A nanobody against a DjlA-type domain from Rhodobacterales

The surface covered by this nanobody ran from a largely hydrophobic helix at the target's N terminus, along a short strand and loop, and onto neighbouring helices. The target was a co-chaperone DjlA N-terminal domain-containing protein from Rhodobacterales, possibly just one domain of it. All the structures and binding changes we will see were predicted by computer, not observed.

The target sequence: MLTSLFKKLTNSNETPLSTSDTSLALAVLMVRIARSDDDYDSVEIDQIDTVISQHFKLSATDAKQIRTQAEELEKVAPDTVRFTRTIKDGVPFEDRVGIVKALWSVVLADGARDENEDGFMRLVANLLGVNDRDSAFARQEAQAAQS

The starting nanobody: QVQLQESGGGLVQAGGSLRLSCAASGGTSSIQAMAWFRQAPGKAREFAAGITSDGRITDYEDSVKGRFTISRDNAKNTMYLQMNSLKPEDTAVYYCAAIALIYKPYERRYYLKLYWGKGTQVTVSS

Residues were numbered sequentially along each chain, not by an antibody scheme. The binder's CDR3 loop lay along the target's strand, while CDR1, CDR2 and the framework met the helices. Each mutant was compared with the parent sequence, meaning the best design up to that point.

Mutant 1. We began in CDR2 with T52S, where the binder's Thr52 rested against the target's Leu2 and Val76. The predicted consequence for binding was no net effect. Serine only grazed those two residues, which suggested that threonine's extra methyl group contributed little. Thr52 was retained.

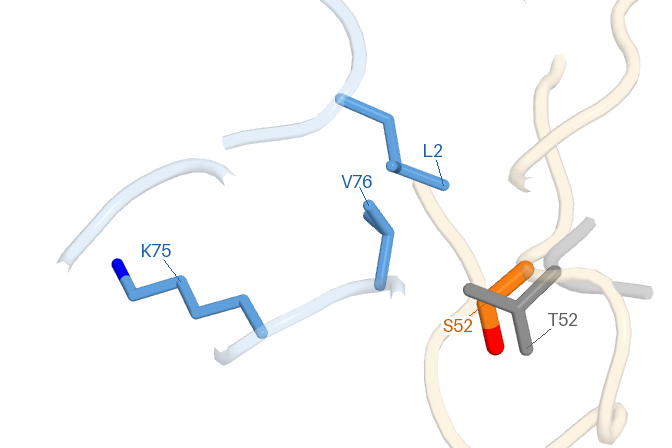
T52S beside target Leu2, Lys75 and Val76, with the old side chain gray, the new one orange and the target's residues blue. Only one of the repeated predictions is pictured each time, with dashes for its possible hydrogen bonds; a bond that most other predictions lack is treated as absent in the text.

Mutant 2. L112T replaced a CDR3 leucine that touched the target's Leu9 and Leu17 and made a backbone-to-backbone hydrogen bond with Thr15. In summary, the prediction was a setback. The mutant could not be placed reliably on the target, but a shorter, partly polar side chain was probably a poor partner for those leucines.

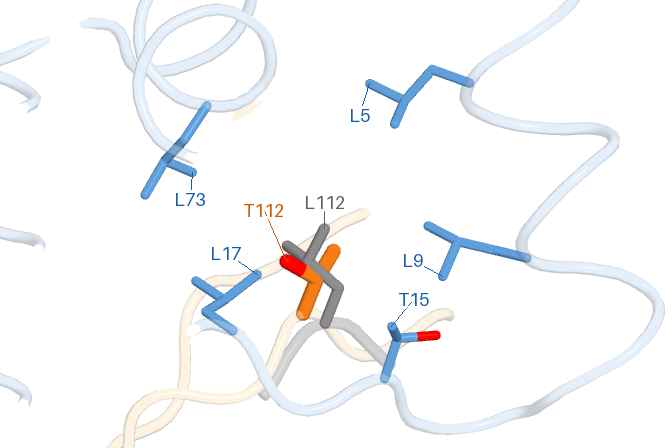
L112T with target Leu9, Thr15 and Leu17.

Mutant 3. R109Y changed the binder's Arg109, which lay against the target's Pro16 and Thr19 and hydrogen-bonded to the backbone of Ser18. The modelled complex seemed more loosely bound. Its geometry was uncertain, though a rigid ring plausibly could not follow the loop as a long, flexible arginine had.

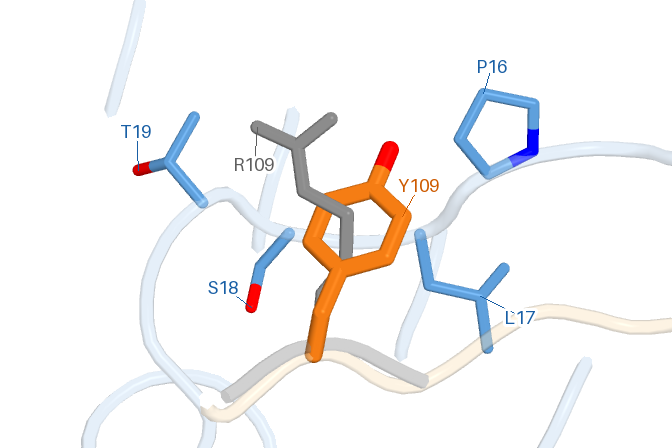
R109Y beside target Pro16, Ser18 and Thr19.

Mutant 4. Y111K altered the CDR3 tyrosine that covered the target's Glu14, Thr15 and Pro16. When it was introduced into the parent sequence, predicted binding was weakened. No dependable arrangement emerged. Aromatic rings stack well on proline, and a positive charge near Glu14 apparently did not make up for losing the ring.

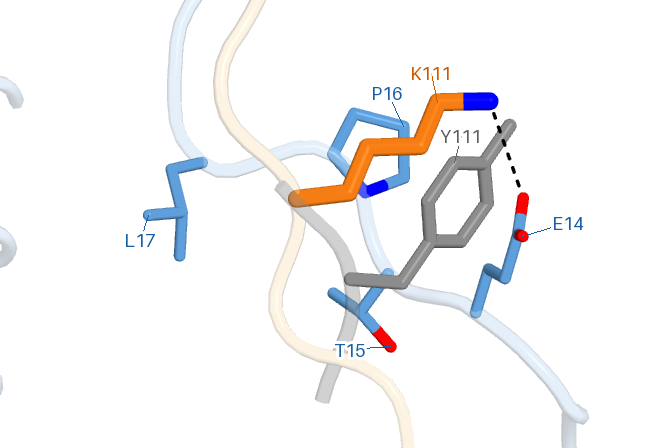
Y111K with target Glu14, Thr15 and Pro16.

Mutant 5. Q32R took us to CDR1, where the binder's Gln32 touched the target's Val76 and Ala77. Predicted binding by this mutant trailed that of the parent sequence. The new contacts could not be established, but the target's Arg82 was nearby, so repulsion between positive charges was a plausible cause.

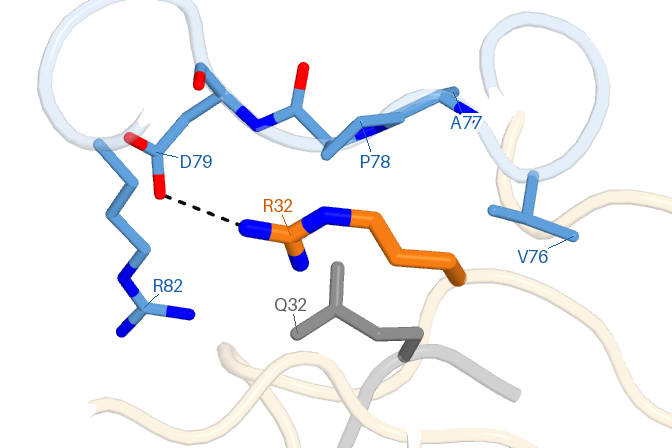
Q32R near target Val76, Ala77 and Arg82.

Mutant 6. L112P returned to the binder's Leu112, wedged against the target's Leu9 and Leu17 with its backbone paired to Thr15. What followed was a computed impairment of binding, with no trustworthy structure. Proline has no backbone NH and fits strands poorly, so it may have disturbed the pairing while also offering less hydrophobic reach.

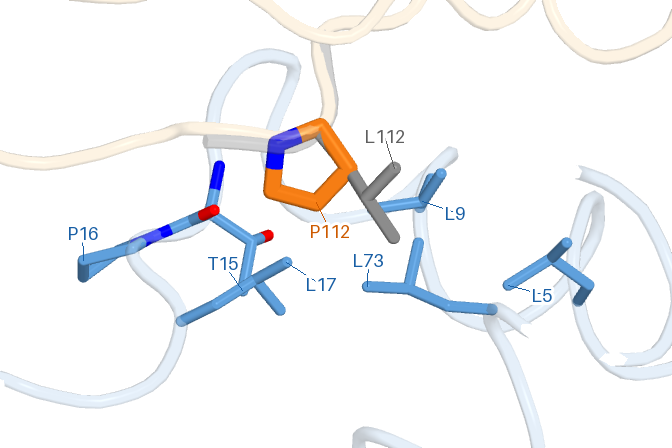
L112P, laid onto the parent's pose, with target Leu9, Thr15 and Leu17.

Mutant 7. Y111G removed the binder side chain that lay over the target's Glu14, Thr15 and Pro16. This was a predicted setback, and the binding geometry remained unresolved. Glycine offered nothing to cover the proline, and its flexibility may also have loosened this stretch of CDR3.

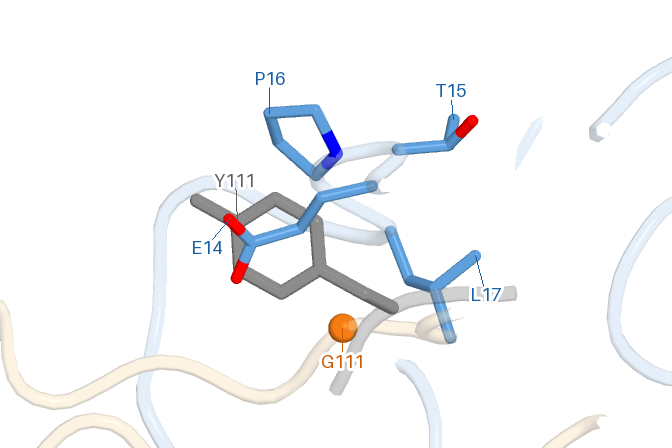
Y111G beside target Glu14, Thr15 and Pro16.

Mutant 8. Y111L put leucine in place of the same tyrosine over the target's Glu14 to Pro16. The complex seemed more loosely bound in the prediction, and its arrangement was unclear. Taken with lysine and glycine, this suggested that hydrophobicity alone was insufficient and that the flat ring mattered.

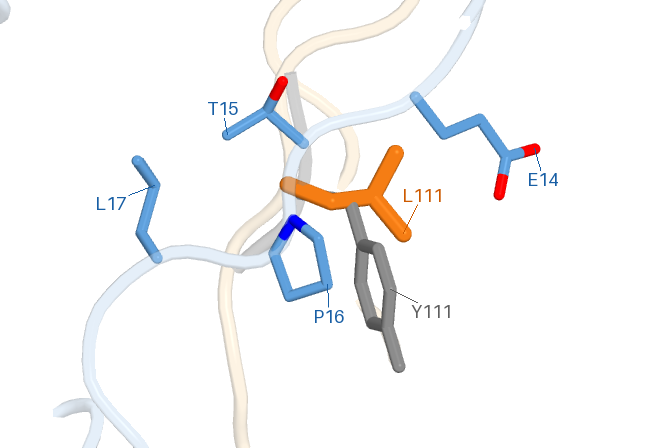
Y111L with target Glu14, Thr15 and Pro16.

Mutant 9. Y110L replaced a binder tyrosine that contacted the target's Leu17, Asp21 and Leu24, hydrogen-bonded to Thr86, and paired its backbone with Leu17. With this mutation in the parent sequence, computed binding was weakened. The model settled on no reliable complex. Leucine lacked both the ring and the hydroxyl, so it probably could not serve this partly greasy, partly polar site.

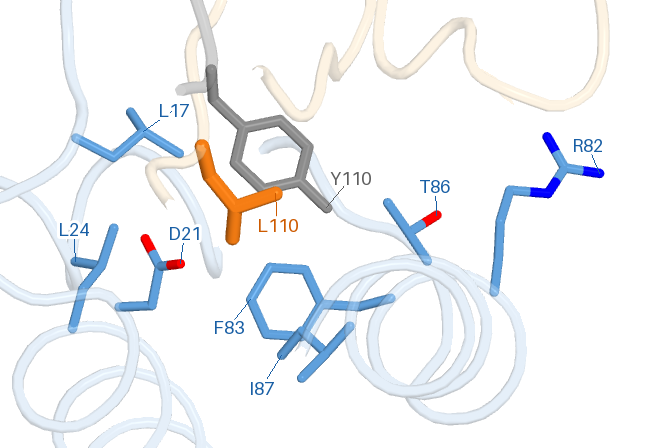
Y110L among target Leu17, Asp21, Leu24 and Thr86.

Mutant 10. L112F again changed the binder leucine that met the target's Leu9 and Leu17 and paired with Thr15. Its predicted binding far surpassed that of the parent sequence. Phenylalanine kept those contacts and also reached the target's Leu5, Leu73 and Val76, while the binder's Lys113 gained a salt bridge with Glu14. The ring seemingly filled a hydrophobic pocket that leucine had only partly occupied. L112F was carried forward into the new parent sequence.

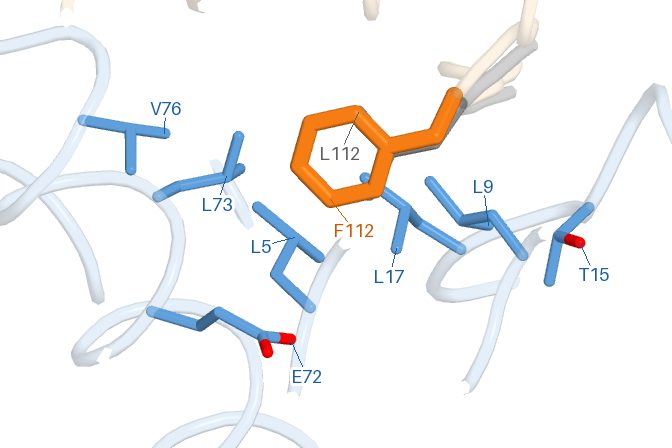
L112F among target Leu5, Leu9, Leu17, Leu73 and Val76.

Mutant 11. Y110A cut back the binder's Tyr110, which in this parent touched the target's Phe83 as well as Leu17, Asp21 and Leu24, and still hydrogen-bonded to Thr86. The predicted result was a large impairment. No credible binding mode appeared, but as with leucine, losing the ring and its hydroxyl was the likely reason.

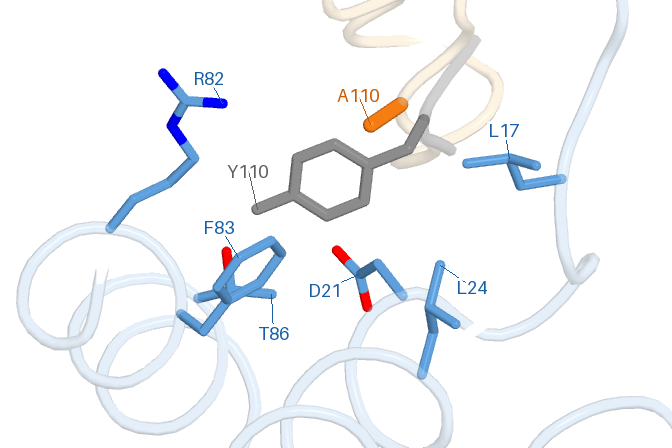
Y110A, laid onto the parent's pose, with target Leu17, Asp21, Leu24, Phe83 and Thr86.

Mutant 12. R108H exchanged the CDR3 arginine that leaned on the target's Asp21 and formed a salt bridge with it. The computed verdict was a major setback. Histidine kept only a backbone-to-backbone hydrogen bond with Asp21, although elsewhere the binder's Asp54 picked up contact with the target's Pro78. Being shorter and mostly uncharged, histidine presumably could not replace the ion pair.

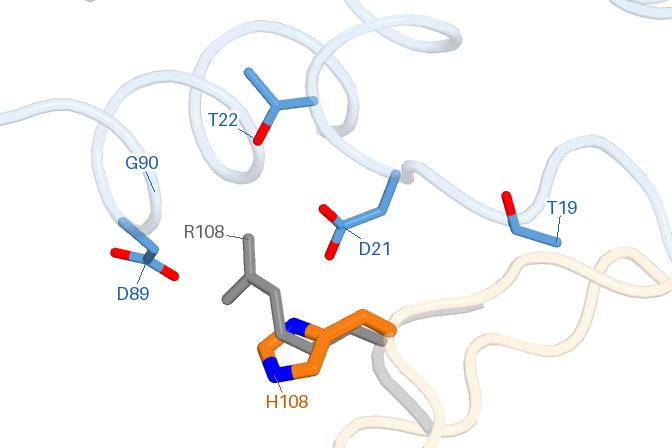
R108H near target Thr19, Asp21 and Thr22.

Mutant 13. R109Q changed the binder's Arg109, which still lay on the target's Pro16 and Thr19 but now hydrogen-bonded to the backbone of Leu17. The modelled complex seemed much more loosely bound. Glutamine kept Pro16 and bonded to the backbone of Ser18, but lost Thr19. That modest change did not fully explain so large a drop, though with the tyrosine mutant it hinted that arginine's length or charge mattered.

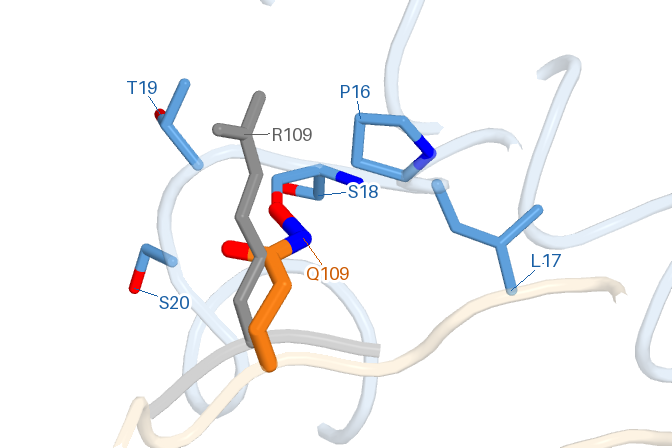
R109Q beside target Pro16, Leu17, Ser18 and Thr19.

Mutant 14. G50Q added a side chain in CDR2, where the binder's Gly50 only brushed the target's Leu2. Once it entered the parent sequence, predicted binding was greatly weakened, and the complex could not be modelled with confidence. There was probably no room for glutamine against the N-terminal helix. A residue that touches little can still matter by leaving space.

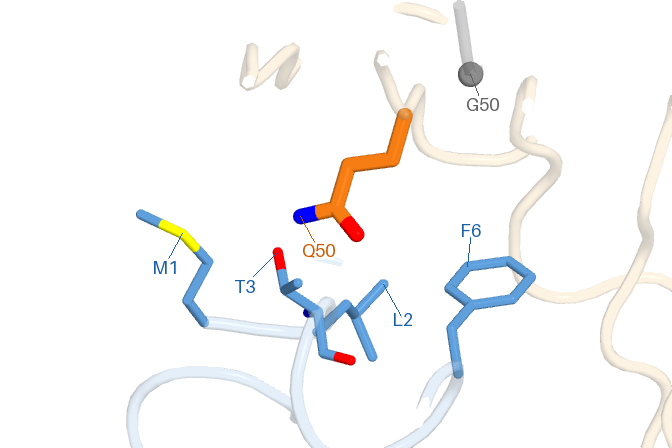
G50Q near target Leu2, Thr3 and Phe6.

Mutant 15. R108G stripped away the binder side chain that formed a salt bridge with the target's Asp21. Computed binding fell far behind that of the parent sequence. The mutant's placement was uncertain, but glycine, like histidine, lacked a long, positively charged arm, which pointed again to the salt bridge.

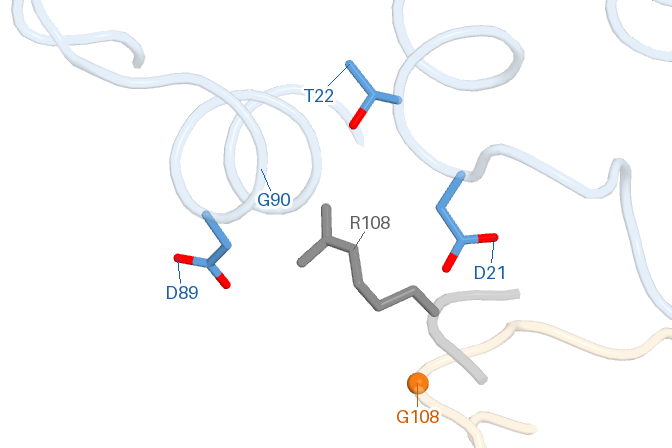
R108G near target Asp21 and Thr22.

Mutant 16. L101H replaced a CDR3 leucine nestled against the target's Leu73 and Arg82. A severe impairment of binding was predicted, without a dependable structure. A polar ring was probably ill suited to lying between a leucine and an arginine, whose long stem can act as a hydrophobic surface.

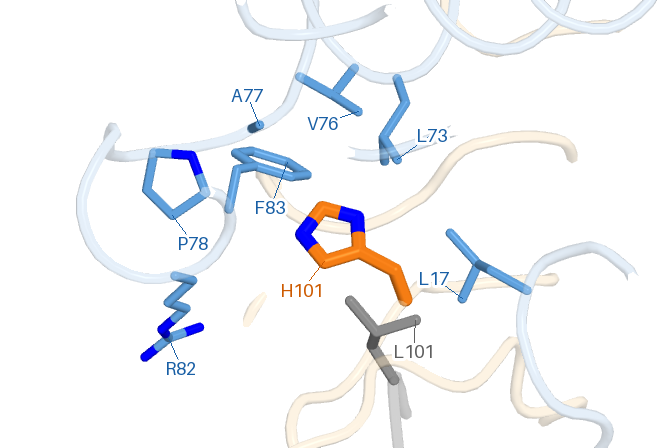
L101H among target Leu73, Val76, Arg82 and Phe83.

Mutant 17. F112S changed the binder's Phe112, seated among the target's Leu5, Leu9, Leu17, Leu73 and Val76. The prediction amounted to a large setback. Serine kept the backbone bond to Thr15 but touched only Leu9 in the pocket. The binder's Gln32, Leu101 and Arg108 also lost their contacts with the target's Ala77, Arg82 and Asp21, respectively, while its Ile57 gained one with Met1. Backbone pairing was apparently not enough, and filling the pocket may have steadied the wider interface.

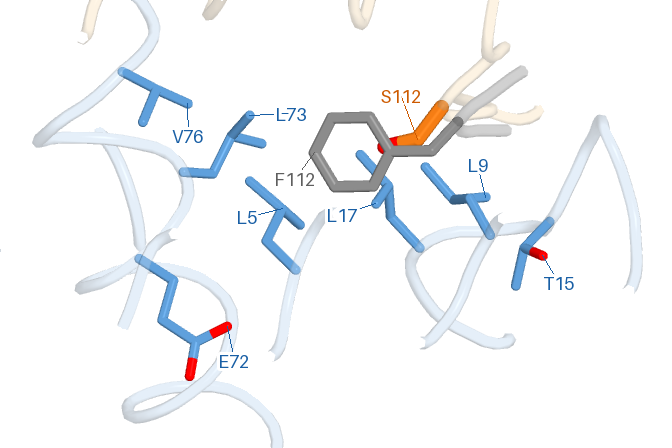
F112S with target Leu5, Leu9, Leu17, Leu73 and Val76.

Mutant 18. Q32E altered the CDR1 glutamine that rested on the target's Val76 and Ala77. With it, the modelled complex seemed more tightly bound. Glutamate preserved both contacts and added a salt bridge with the target's Arg82. Since it is nearly the same shape as glutamine, charge was the likely cause, consistent with the predicted loss for arginine here. The mutation was kept.

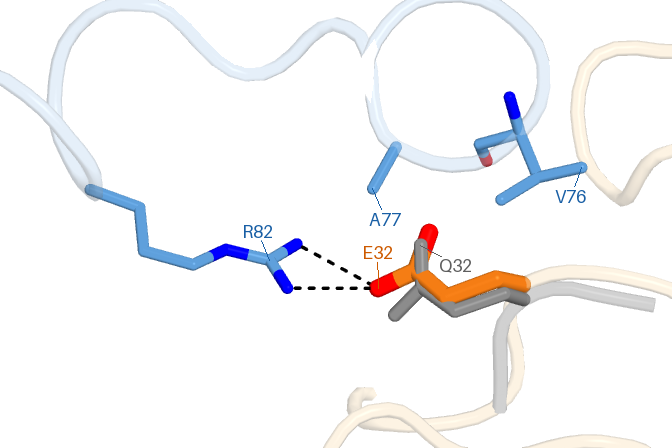
Q32E with target Val76, Ala77 and Arg82.

The best design overall was therefore Q32E+L112F. It was predicted to bind far better than the starting nanobody, although confidence in its modelled interface was only moderate.

The final sequence: QVQLQESGGGLVQAGGSLRLSCAASGGTSSIEAMAWFRQAPGKAREFAAGITSDGRITDYEDSVKGRFTISRDNAKNTMYLQMNSLKPEDTAVYYCAAIALIYKPYERRYYFKLYWGKGTQVTVSS

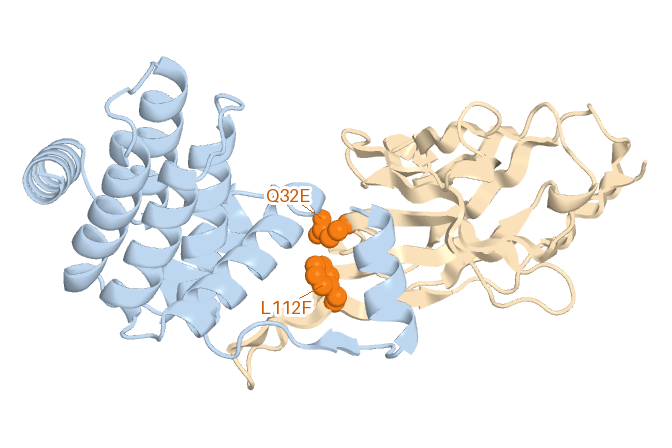
The whole final complex, with the target pale blue, the binder pale orange and the side chains changed by Q32E+L112F as orange spheres.

So what did this target want from a binder? The predictions favored a large hydrophobic ring at binder position 112, filling the pocket of the target's Leu5, Leu9, Leu17, Leu73 and Val76, within a CDR3 stretch that paired its backbone with the target's. They favored tyrosine at 110, reaching the target's Thr86, and at 111, over Pro16, along with arginine at 109 and leucine at 101. At the edges they favored complementary charges: the binder's Arg108 against the target's Asp21, and its Glu32 against Arg82. The binder's Phe37, Phe47, Ile99 and Leu114 surrounded the target's Phe6, and its Asp59 hydrogen-bonded to the N terminus, but these positions went untested.

Position 52 tolerated serine as well as threonine. The changes to avoid, on these predictions, were small or polar residues or proline at 112, loss of either tyrosine ring or either CDR3 arginine discussed here, a polar ring at 101, a positive charge at 32, and a bulky side chain in place of the binder's Gly50.